The target is a sporulation protein from Eubacteriales.

Target sequence: MSGKRVRKNPEKEKDSSRIPYTFRENILTAMQVPGDLACKDPIITLTGPSRAVIENYKSILFYSGEKLIILTCKGKVILQGENLEIASYSPMEMEIKGFISCVLLERG

Starting minibinder sequence: MQELIRMVEQSRQETQLAMVMLQNEARRQGASPEIQDRLANLTERLQEAFYDLIEELEREAAQ

Co-folded model of the target and the binder:
């Protein structure tokens, strides 16, 4: 054993017949590396049920017309609805349009 | 090895952008629900594959 250790061995990723949550595990493991010092809270701004803006996101884990799962430094933001569309986006900000019926904030 | 890891992460981000644009276009073009679902799943699998590669490279760099 060389004594070197990667955080979160990938054995769960390699044989996962699981739900999409494998991305989340990998992302959270990577974020335990020294970059946590730059961690910013996600900011979610809703304009009625038809528009959302998410700032300070890290990646898009899942995107469909009915569900959007966004990884952030502090956990996941899940939007559920109908005809969801990422209408514009940049490295740290995205705009979602459609009918938004539910916003879930999951903390790991 | 750190530069390679950064380049892979950049490629992951560019692929994510391209897939979002592709999914938006598919919906605008009226692609069937089956095709739209296939694209959503493809996006997810591509991101997973990139993260798996990054983990492998990080493990190798730690040796």
């Amino acid at each position: 054993m060389s004594g070197k250790r990667v955080r979160k061995n990938p054995e769960k990723e390699k044989d996962s017949s699981r739900i999409p949550y494998t991305f989340r595990e990998n992302i959270l493991t990577a974020m335990q590396v020294p970059g946590d010092l730059a961690c910013k809270d996600p900011i979610i701004t809703l304009t009625g049920p038809s528009r959302a803006v998410i700032e300070n996101y890290k990646s898009i884990l899942f995107y469909s017309g009915e569900k959007l799962i966004i990884l952030t430094c502090k956990g996941k933001v899940i939007l559920q609805g109908e005809n969801l569309e990422i209408a514009s986006y940049s490295p740290m900000e995205m705009e979602i349009k459609g009918f938004i019926s539910c916003v879930l904030l999951e903390r790991g | 090895m750190q530069e390679l890891i950064r380049m892979v992460e950049q490629s992951r981000q560019e692929t994510q952008l391209a897939m979002v644009m592709l999914q938006n276009e598919a919906r605008r073009q009226g692609a069937s629900p089956e095709i739209q679902d296939r694209l959503a799943n493809l996006t997810e699998r591509l991101q997973e594959a990139f993260y798996d590669l990054i983990e492998e490279l990080e493990r190798e760099a730690a040796q």

All structures and outcomes described here are computed predictions, and none has been measured in an experiment.

Trial 1 changes Q to M at position 47, in the binder's second helix, and is predicted to destabilize the complex. The glutamine only grazes target I60, and the methionine finds no lasting contact. The binder also moves, bringing its D37 near target E66, and repulsion between these two acids may contribute to the loss. The starting design remains the current lead.

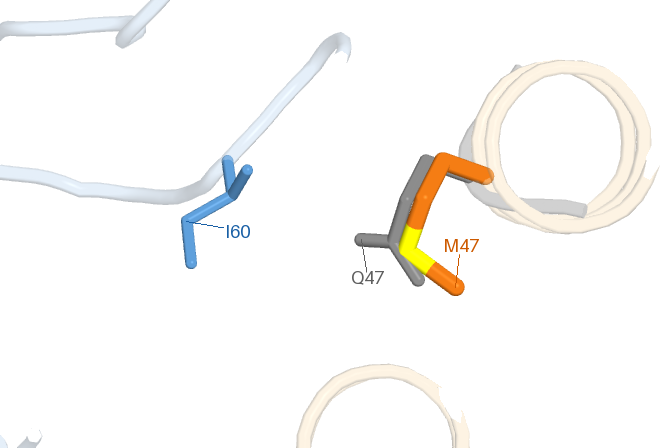
Q to M at position 47 beside target I60, with the old binder overlaid on the new pose, the old side chain in gray, the new one in orange and the target in blue. The close-ups each come from a single predicted structure, whose polar contacts are dashed; a bond that most other predictions lack is treated as absent in the text.

Trial 2 combines Q to H at position 16, in the first helix, with Y to W at position 51, in the second, and underperforms badly in silico. In the current lead, binder Q16 rests against target S59 and I60 and hydrogen bonds to the I60 backbone, while binder Y51 brushes target S59. The variant cannot be placed reliably on the target. A rigid imidazole may fail to reproduce the glutamine's bond, but the bulkier tryptophan could also be responsible.

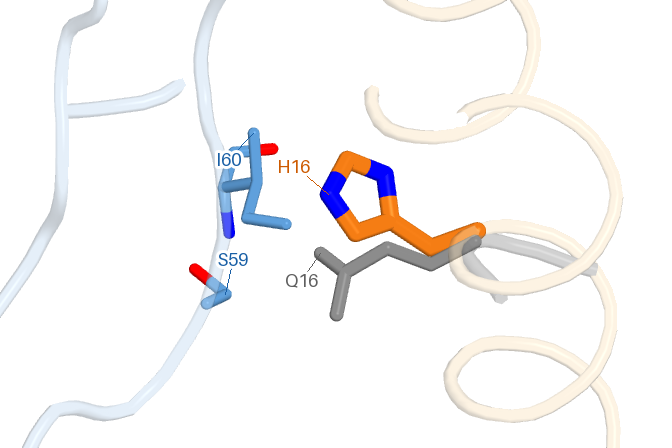
Q to H at position 16, overlaid on the earlier pose, with target S59 and I60.

Trial 3, E to M at position 58 near the end of the second helix, is predicted to be harmful. The glutamate has no steady partner, whereas the methionine lies against target I27. As the binder adjusts, its E55 meets target F23 and its Q16 loses contact with target S59. The added packing may therefore come at the expense of the first helix's fit.

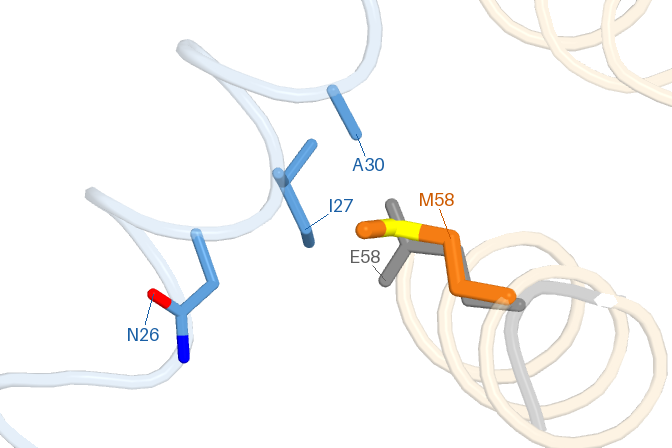
E to M at position 58, overlaid in the new pose, with target N26, I27 and A30.

Trial 4 pairs M to I at position 21, in the first helix, with R to K at position 59, in the second, and is predicted to be harmless, with no clear gain. Neither original residue contacts the target consistently. In a shifted pose, binder I21 makes a hydrophobic contact with target F23, while binder K59 stays free. The changes are not kept.

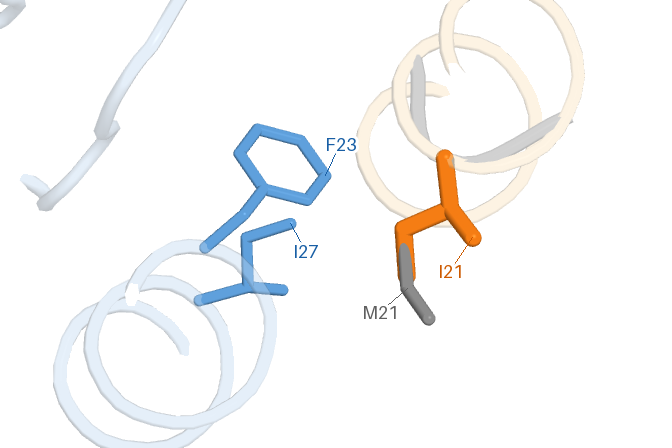
M to I at position 21, overlaid in the new pose, with target F23 and I27.

Trial 5 changes R to A at position 27, late in the first helix, and is predicted to destabilize the complex severely. The arginine hydrogen bonds to the backbone of target L84, in a loop. Alanine has neither the reach nor a side-chain donor, and no dependable binding arrangement emerges, suggesting that the arginine anchors this end of the helix.

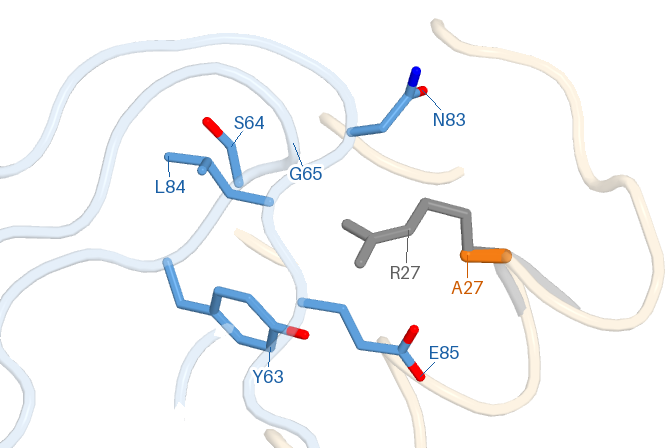
R to A at position 27, overlaid on the earlier pose, with target Y63 to G65 and N83 to E85.

Trial 6, E to Y at position 48 in the second helix, outperforms the current lead in silico. The glutamate sits against target F23, whereas the tyrosine, with the binder repositioned, lightly contacts target L61 and K76. Removing a charge from beside a hydrophobic ring may help, although the faint new contacts do not explain the gain. This variant becomes the current lead.

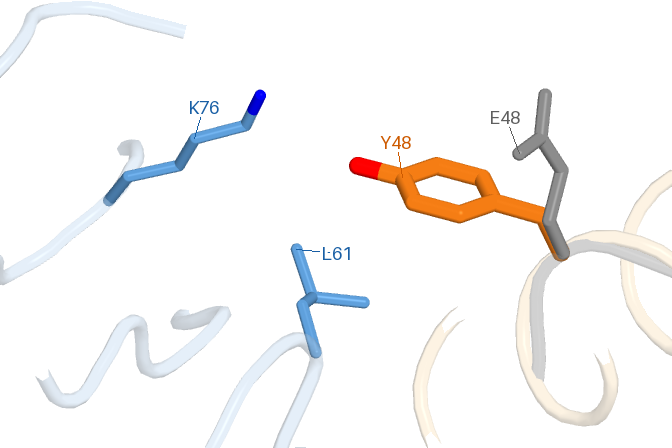
E to Y at position 48, overlaid in the new pose, with target L61 and K76.

Trial 7 changes Q to E at position 16 and is predicted to stabilize the complex greatly. The glutamate retains the glutamine's contacts with target S59 and I60, including the backbone hydrogen bond, and adds packing and a hydrogen bond with target Y89. That tyrosine in turn loses a bond to the backbone of binder L17 and a contact with binder V20. A carboxylate offers two acceptor oxygens at the same reach as the amide, which plausibly lets it satisfy both the backbone and the tyrosine hydroxyl. E16 joins Y48 in the current lead.

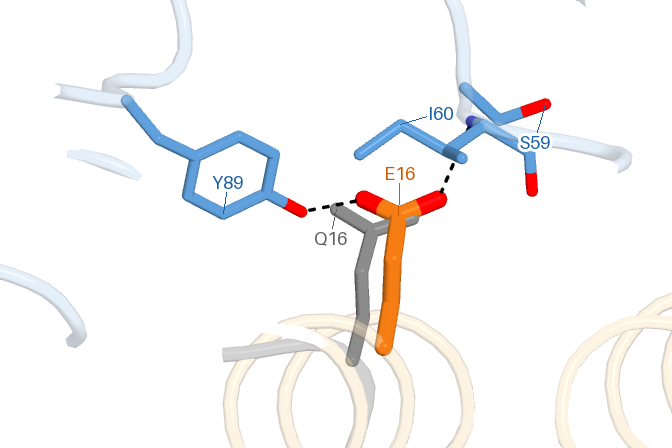
Q to E at position 16, with target S59, I60 and Y89.

Trial 8, R to M at position 28 in the first helix, is predicted to be neutral. The arginine's marginal contact with target E85 disappears, and the methionine has no regular partner. Binder R27 now lies against target E85, and binder L17 and V20 recover their contacts with target Y89. These adjustments bring no evident net benefit, and the current lead keeps R28.

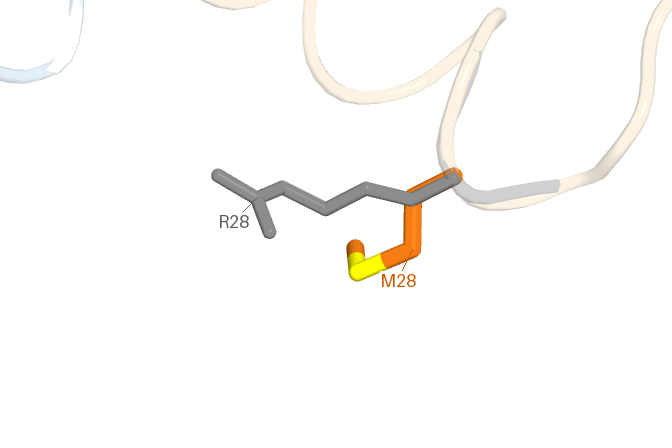
R to M at position 28, overlaid in the new pose, with no target residue near enough to draw.

Trial 9 makes two changes, V to N at position 20 and Q to S at position 47, which together are predicted to be very harmful. In the current lead, binder V20 nestles against target Y63 and I86, and binder Q47 hydrogen bonds to the backbone of target I60. The variant's placement is uncertain. Asparagine puts a polar group into a hydrophobic contact, and serine is probably too short for the backbone bond, so either could account for the loss.

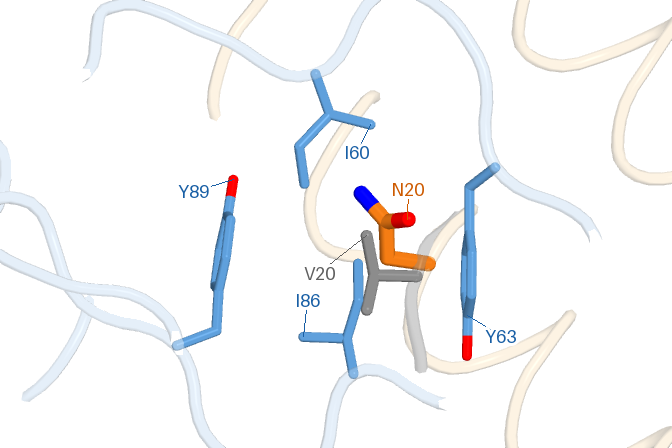
V to N at position 20, overlaid on the earlier pose, with target I60, Y63, I86 and Y89.

Trial 10 changes Q to N at position 10 and R to N at position 27, both in the first helix, and underperforms by a wide margin in silico. Binder position 10 loses only a glancing contact with target L28. At position 27, hydrogen bonds to the backbones of target N83 and L84 give way to faint contacts with target Y63 and L84. The binder moves, and its Y51 leaves target L61. Given trial 5, losing the arginine is the likelier cause, though this pair does not isolate it.

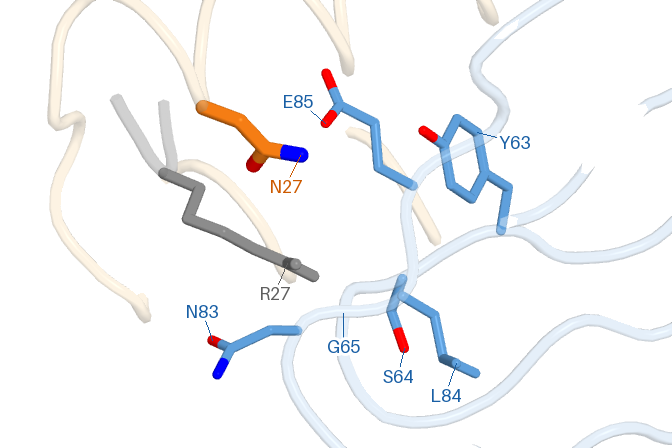
R to N at position 27, with target Y63 to G65 and N83 to E85.

Trial 11 combines E to R at position 44 with Y to D at position 51, both in the second helix, and is predicted to destabilize the complex strongly. Binder E44 lies against target F62, while binder Y51 hydrogen bonds to target S59 and covers target L61 and L71. No trustworthy pose is found for the variant. A small, charged aspartate seems a poor partner for two leucines, but the charge reversal at position 44 may also matter.

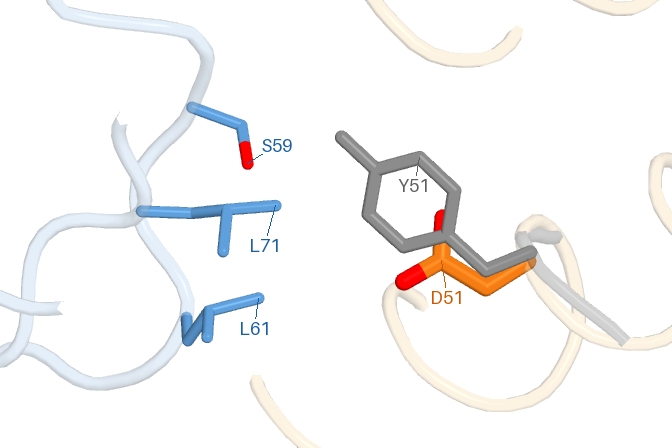
Y to D at position 51, overlaid on the earlier pose, with target S59, L61 and L71.

Trial 12, E to P at position 16, is predicted to be highly harmful. Proline cannot make the glutamate's hydrogen bonds to target I60 and Y89, and it tends to distort a helix. Both effects may explain why the binder no longer takes up a well-defined position.

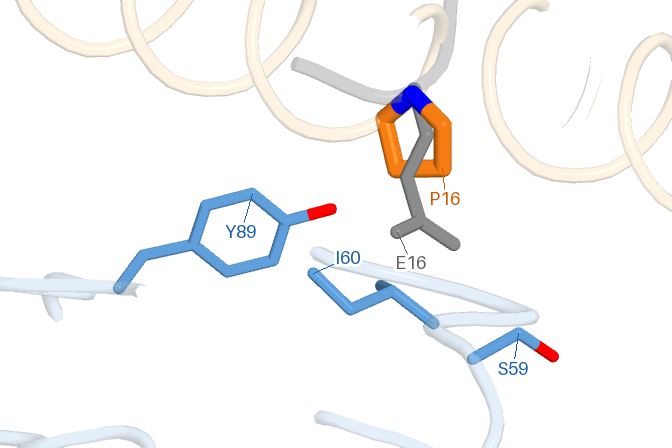
E to P at position 16, overlaid on the earlier pose, with target S59, I60 and Y89.

Trial 13 changes E to D at position 16 and underperforms sharply in silico. The aspartate keeps the packing and backbone bond with target I60 but loses target S59 and Y89. As the binder resettles, its V20 gains contact with target I60, its Q47 loses the bond to that residue, and its Y51 parts from target L61. Charge alone appears insufficient, and the glutamate's extra methylene probably provides the necessary reach.

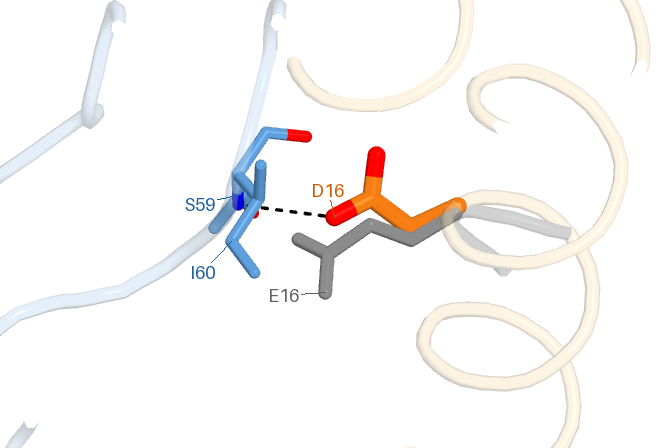
E to D at position 16, overlaid in the new pose, with target S59 and I60.

Trial 14, Q to K at position 13 in the first helix, performs about as well as the current lead in silico. The glutamine's packing against target M31 is replaced, in an adjusted pose, by a slight contact between the lysine and target Y89. The original contact thus seems dispensable, but the change is not carried forward.

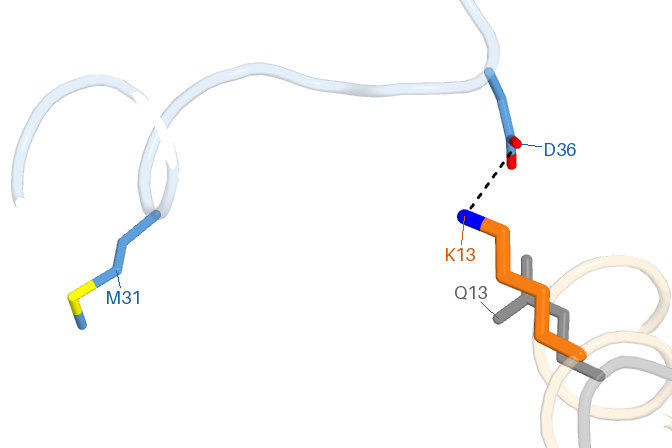
Q to K at position 13, with target M31 and D36.

Trial 15 pairs Q to I at position 13 with R to G at position 27 and is predicted to destabilize the complex greatly. The binder adopts a different pose, in which position 13 trades target M31 for target Y57, I60, Y89 and P91. The glycine offers nothing in place of the arginine's bonds to target N83 and L84. The result fits the other replacements of binder R27, although the isoleucine may itself favor the altered pose.

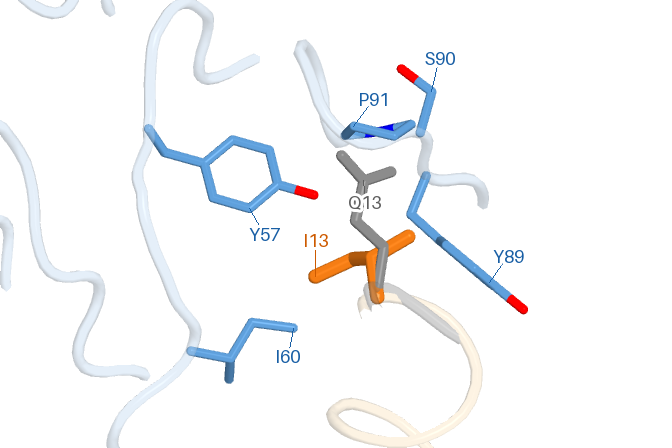
Q to I at position 13, overlaid in the new pose, with target Y57, I60, Y89, S90 and P91.

Trial 16 changes P to K at position 33 and T to G at position 43, both in the second helix, and is predicted to be helpful. Neither original residue engages the target steadily, nor does the glycine, but the lysine forms a salt bridge with target E66. Binder R27 also gains contact with target E85, while binder Y51 loses target L71. The salt bridge is a plausible source of the gain, though neither change is tested alone. Both enter the current lead.

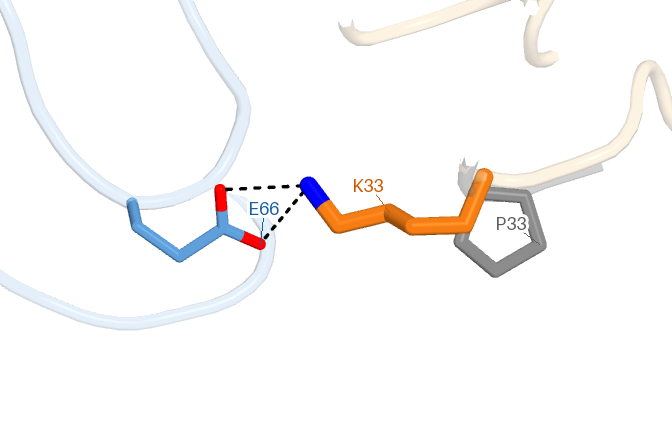
P to K at position 33, with target E66.

Trial 17 combines R to F at position 27 with A to Y at position 40, in the second helix, and underperforms in silico. The phenylalanine loses the arginine's backbone bond to target L84 and its contact with target E85. The alanine fits against target F62 and S64, whereas the tyrosine, in a different binding arrangement, meets target L61, F62 and I69 and hydrogen bonds to target K76. These additions apparently do not offset the missing arginine, or the large ring may itself displace the binder.

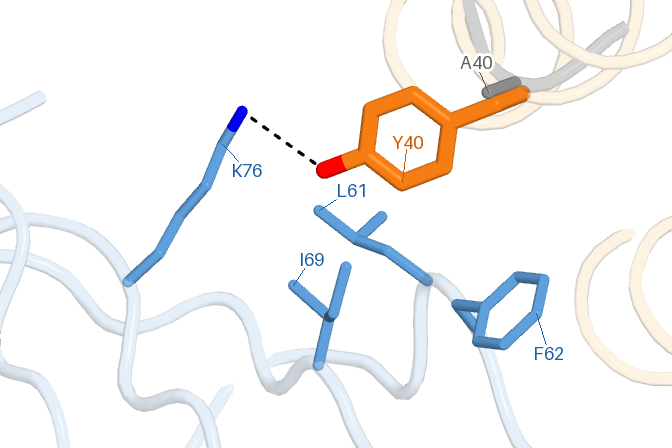
A to Y at position 40, overlaid in the new pose, with target L61, F62, I69 and K76.

Trial 18, E to I at position 16, is predicted to be very harmful. The binder shifts, and the glutamate's network with target S59, I60 and Y89 shrinks to a tenuous contact with I60. Isoleucine's side chain cannot accept hydrogen bonds, which probably leaves polar groups on the target unsatisfied.

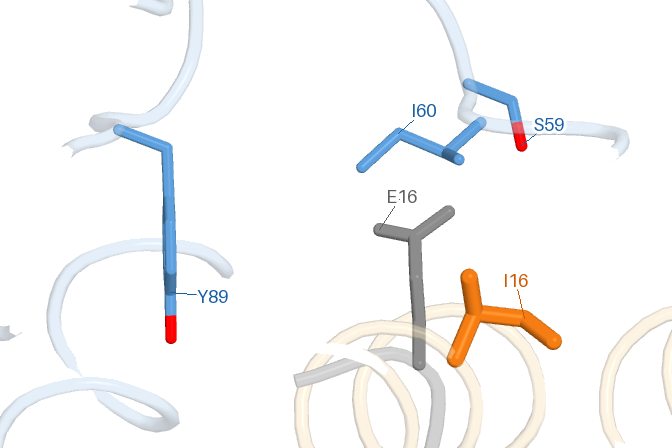
E to I at position 16, with target S59, I60 and Y89.

Trial 19 changes E to L at position 16 and is predicted to destabilize the complex. The leucine still rests against target I60 but makes neither of the glutamate's hydrogen bonds, and the displaced binder also loses the bond from its Q47 to the I60 backbone. The retained packing may be why leucine costs less than isoleucine, although packing at this spot does not rescue aspartate.

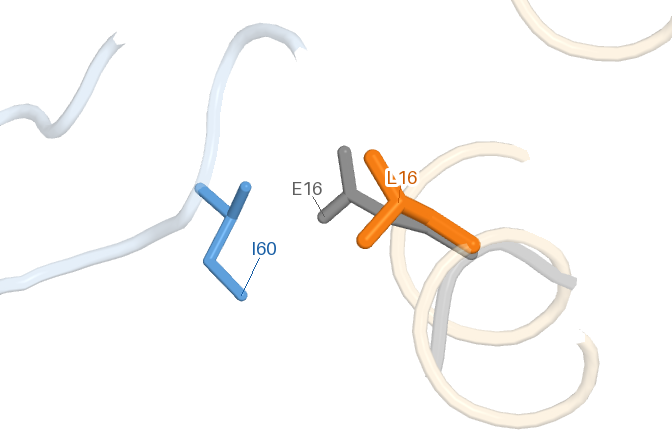
E to L at position 16, overlaid in the new pose, with target I60.

The best design overall is that of trial 16, which far outperforms the start in silico. It carries Q to E at position 16, P to K at position 33, T to G at position 43 and E to Y at position 48, and its interface is predicted with confidence.

Final sequence: MQELIRMVEQSRQETELAMVMLQNEARRQGASKEIQDRLANLGERLQYAFYDLIEELEREAAQ

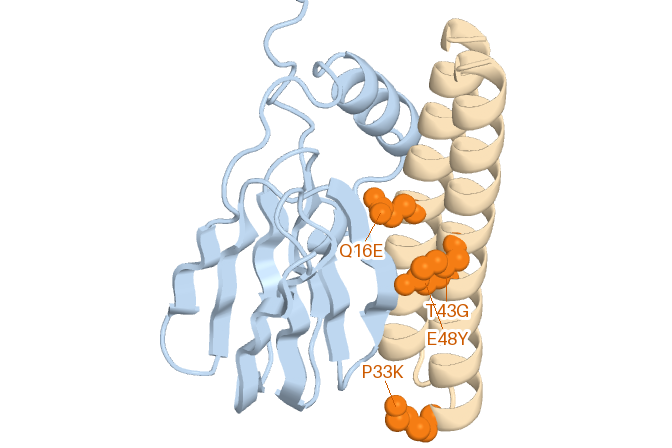
The final complex, with the target in pale blue, the binder in pale orange and the side chains that differ from the start as orange spheres.

The predictions favor a binder whose first helix hydrogen bonds to the target's backbone through side chains of suitable length. The clearest preferences are glutamate at position 16, bridging target I60 and Y89, and arginine at position 27, reaching the target loop at L84. Between them, binder L17 supplies hydrophobic contact with target F23, I27 and Y89, and binder V20 with target Y63 and I86. Binder Q23 and N24, which are never varied, bond to the backbones of target Y63 and I86, respectively.

On the second helix, the favored design has lysine at position 33 opposite target E66, a small alanine at 40 and glutamate at 44 against target F62, glutamine at 47 for the backbone of target I60, and tyrosine at 51 for target S59 and L61. Tyrosine is also preferred to glutamate at 48. Of these positions, only 47 and 48 are tested singly.

The predictions disfavor a shorter acid, an aliphatic residue or proline at binder position 16, methionine at 47 or 58, and every variant tried that lacks R27. Paired changes also caution against a polar residue at 20 and a small acid at 51. Extra hydrophobic contact brings no predicted benefit in variants that give up the hydrogen bonds from positions 16 or 27.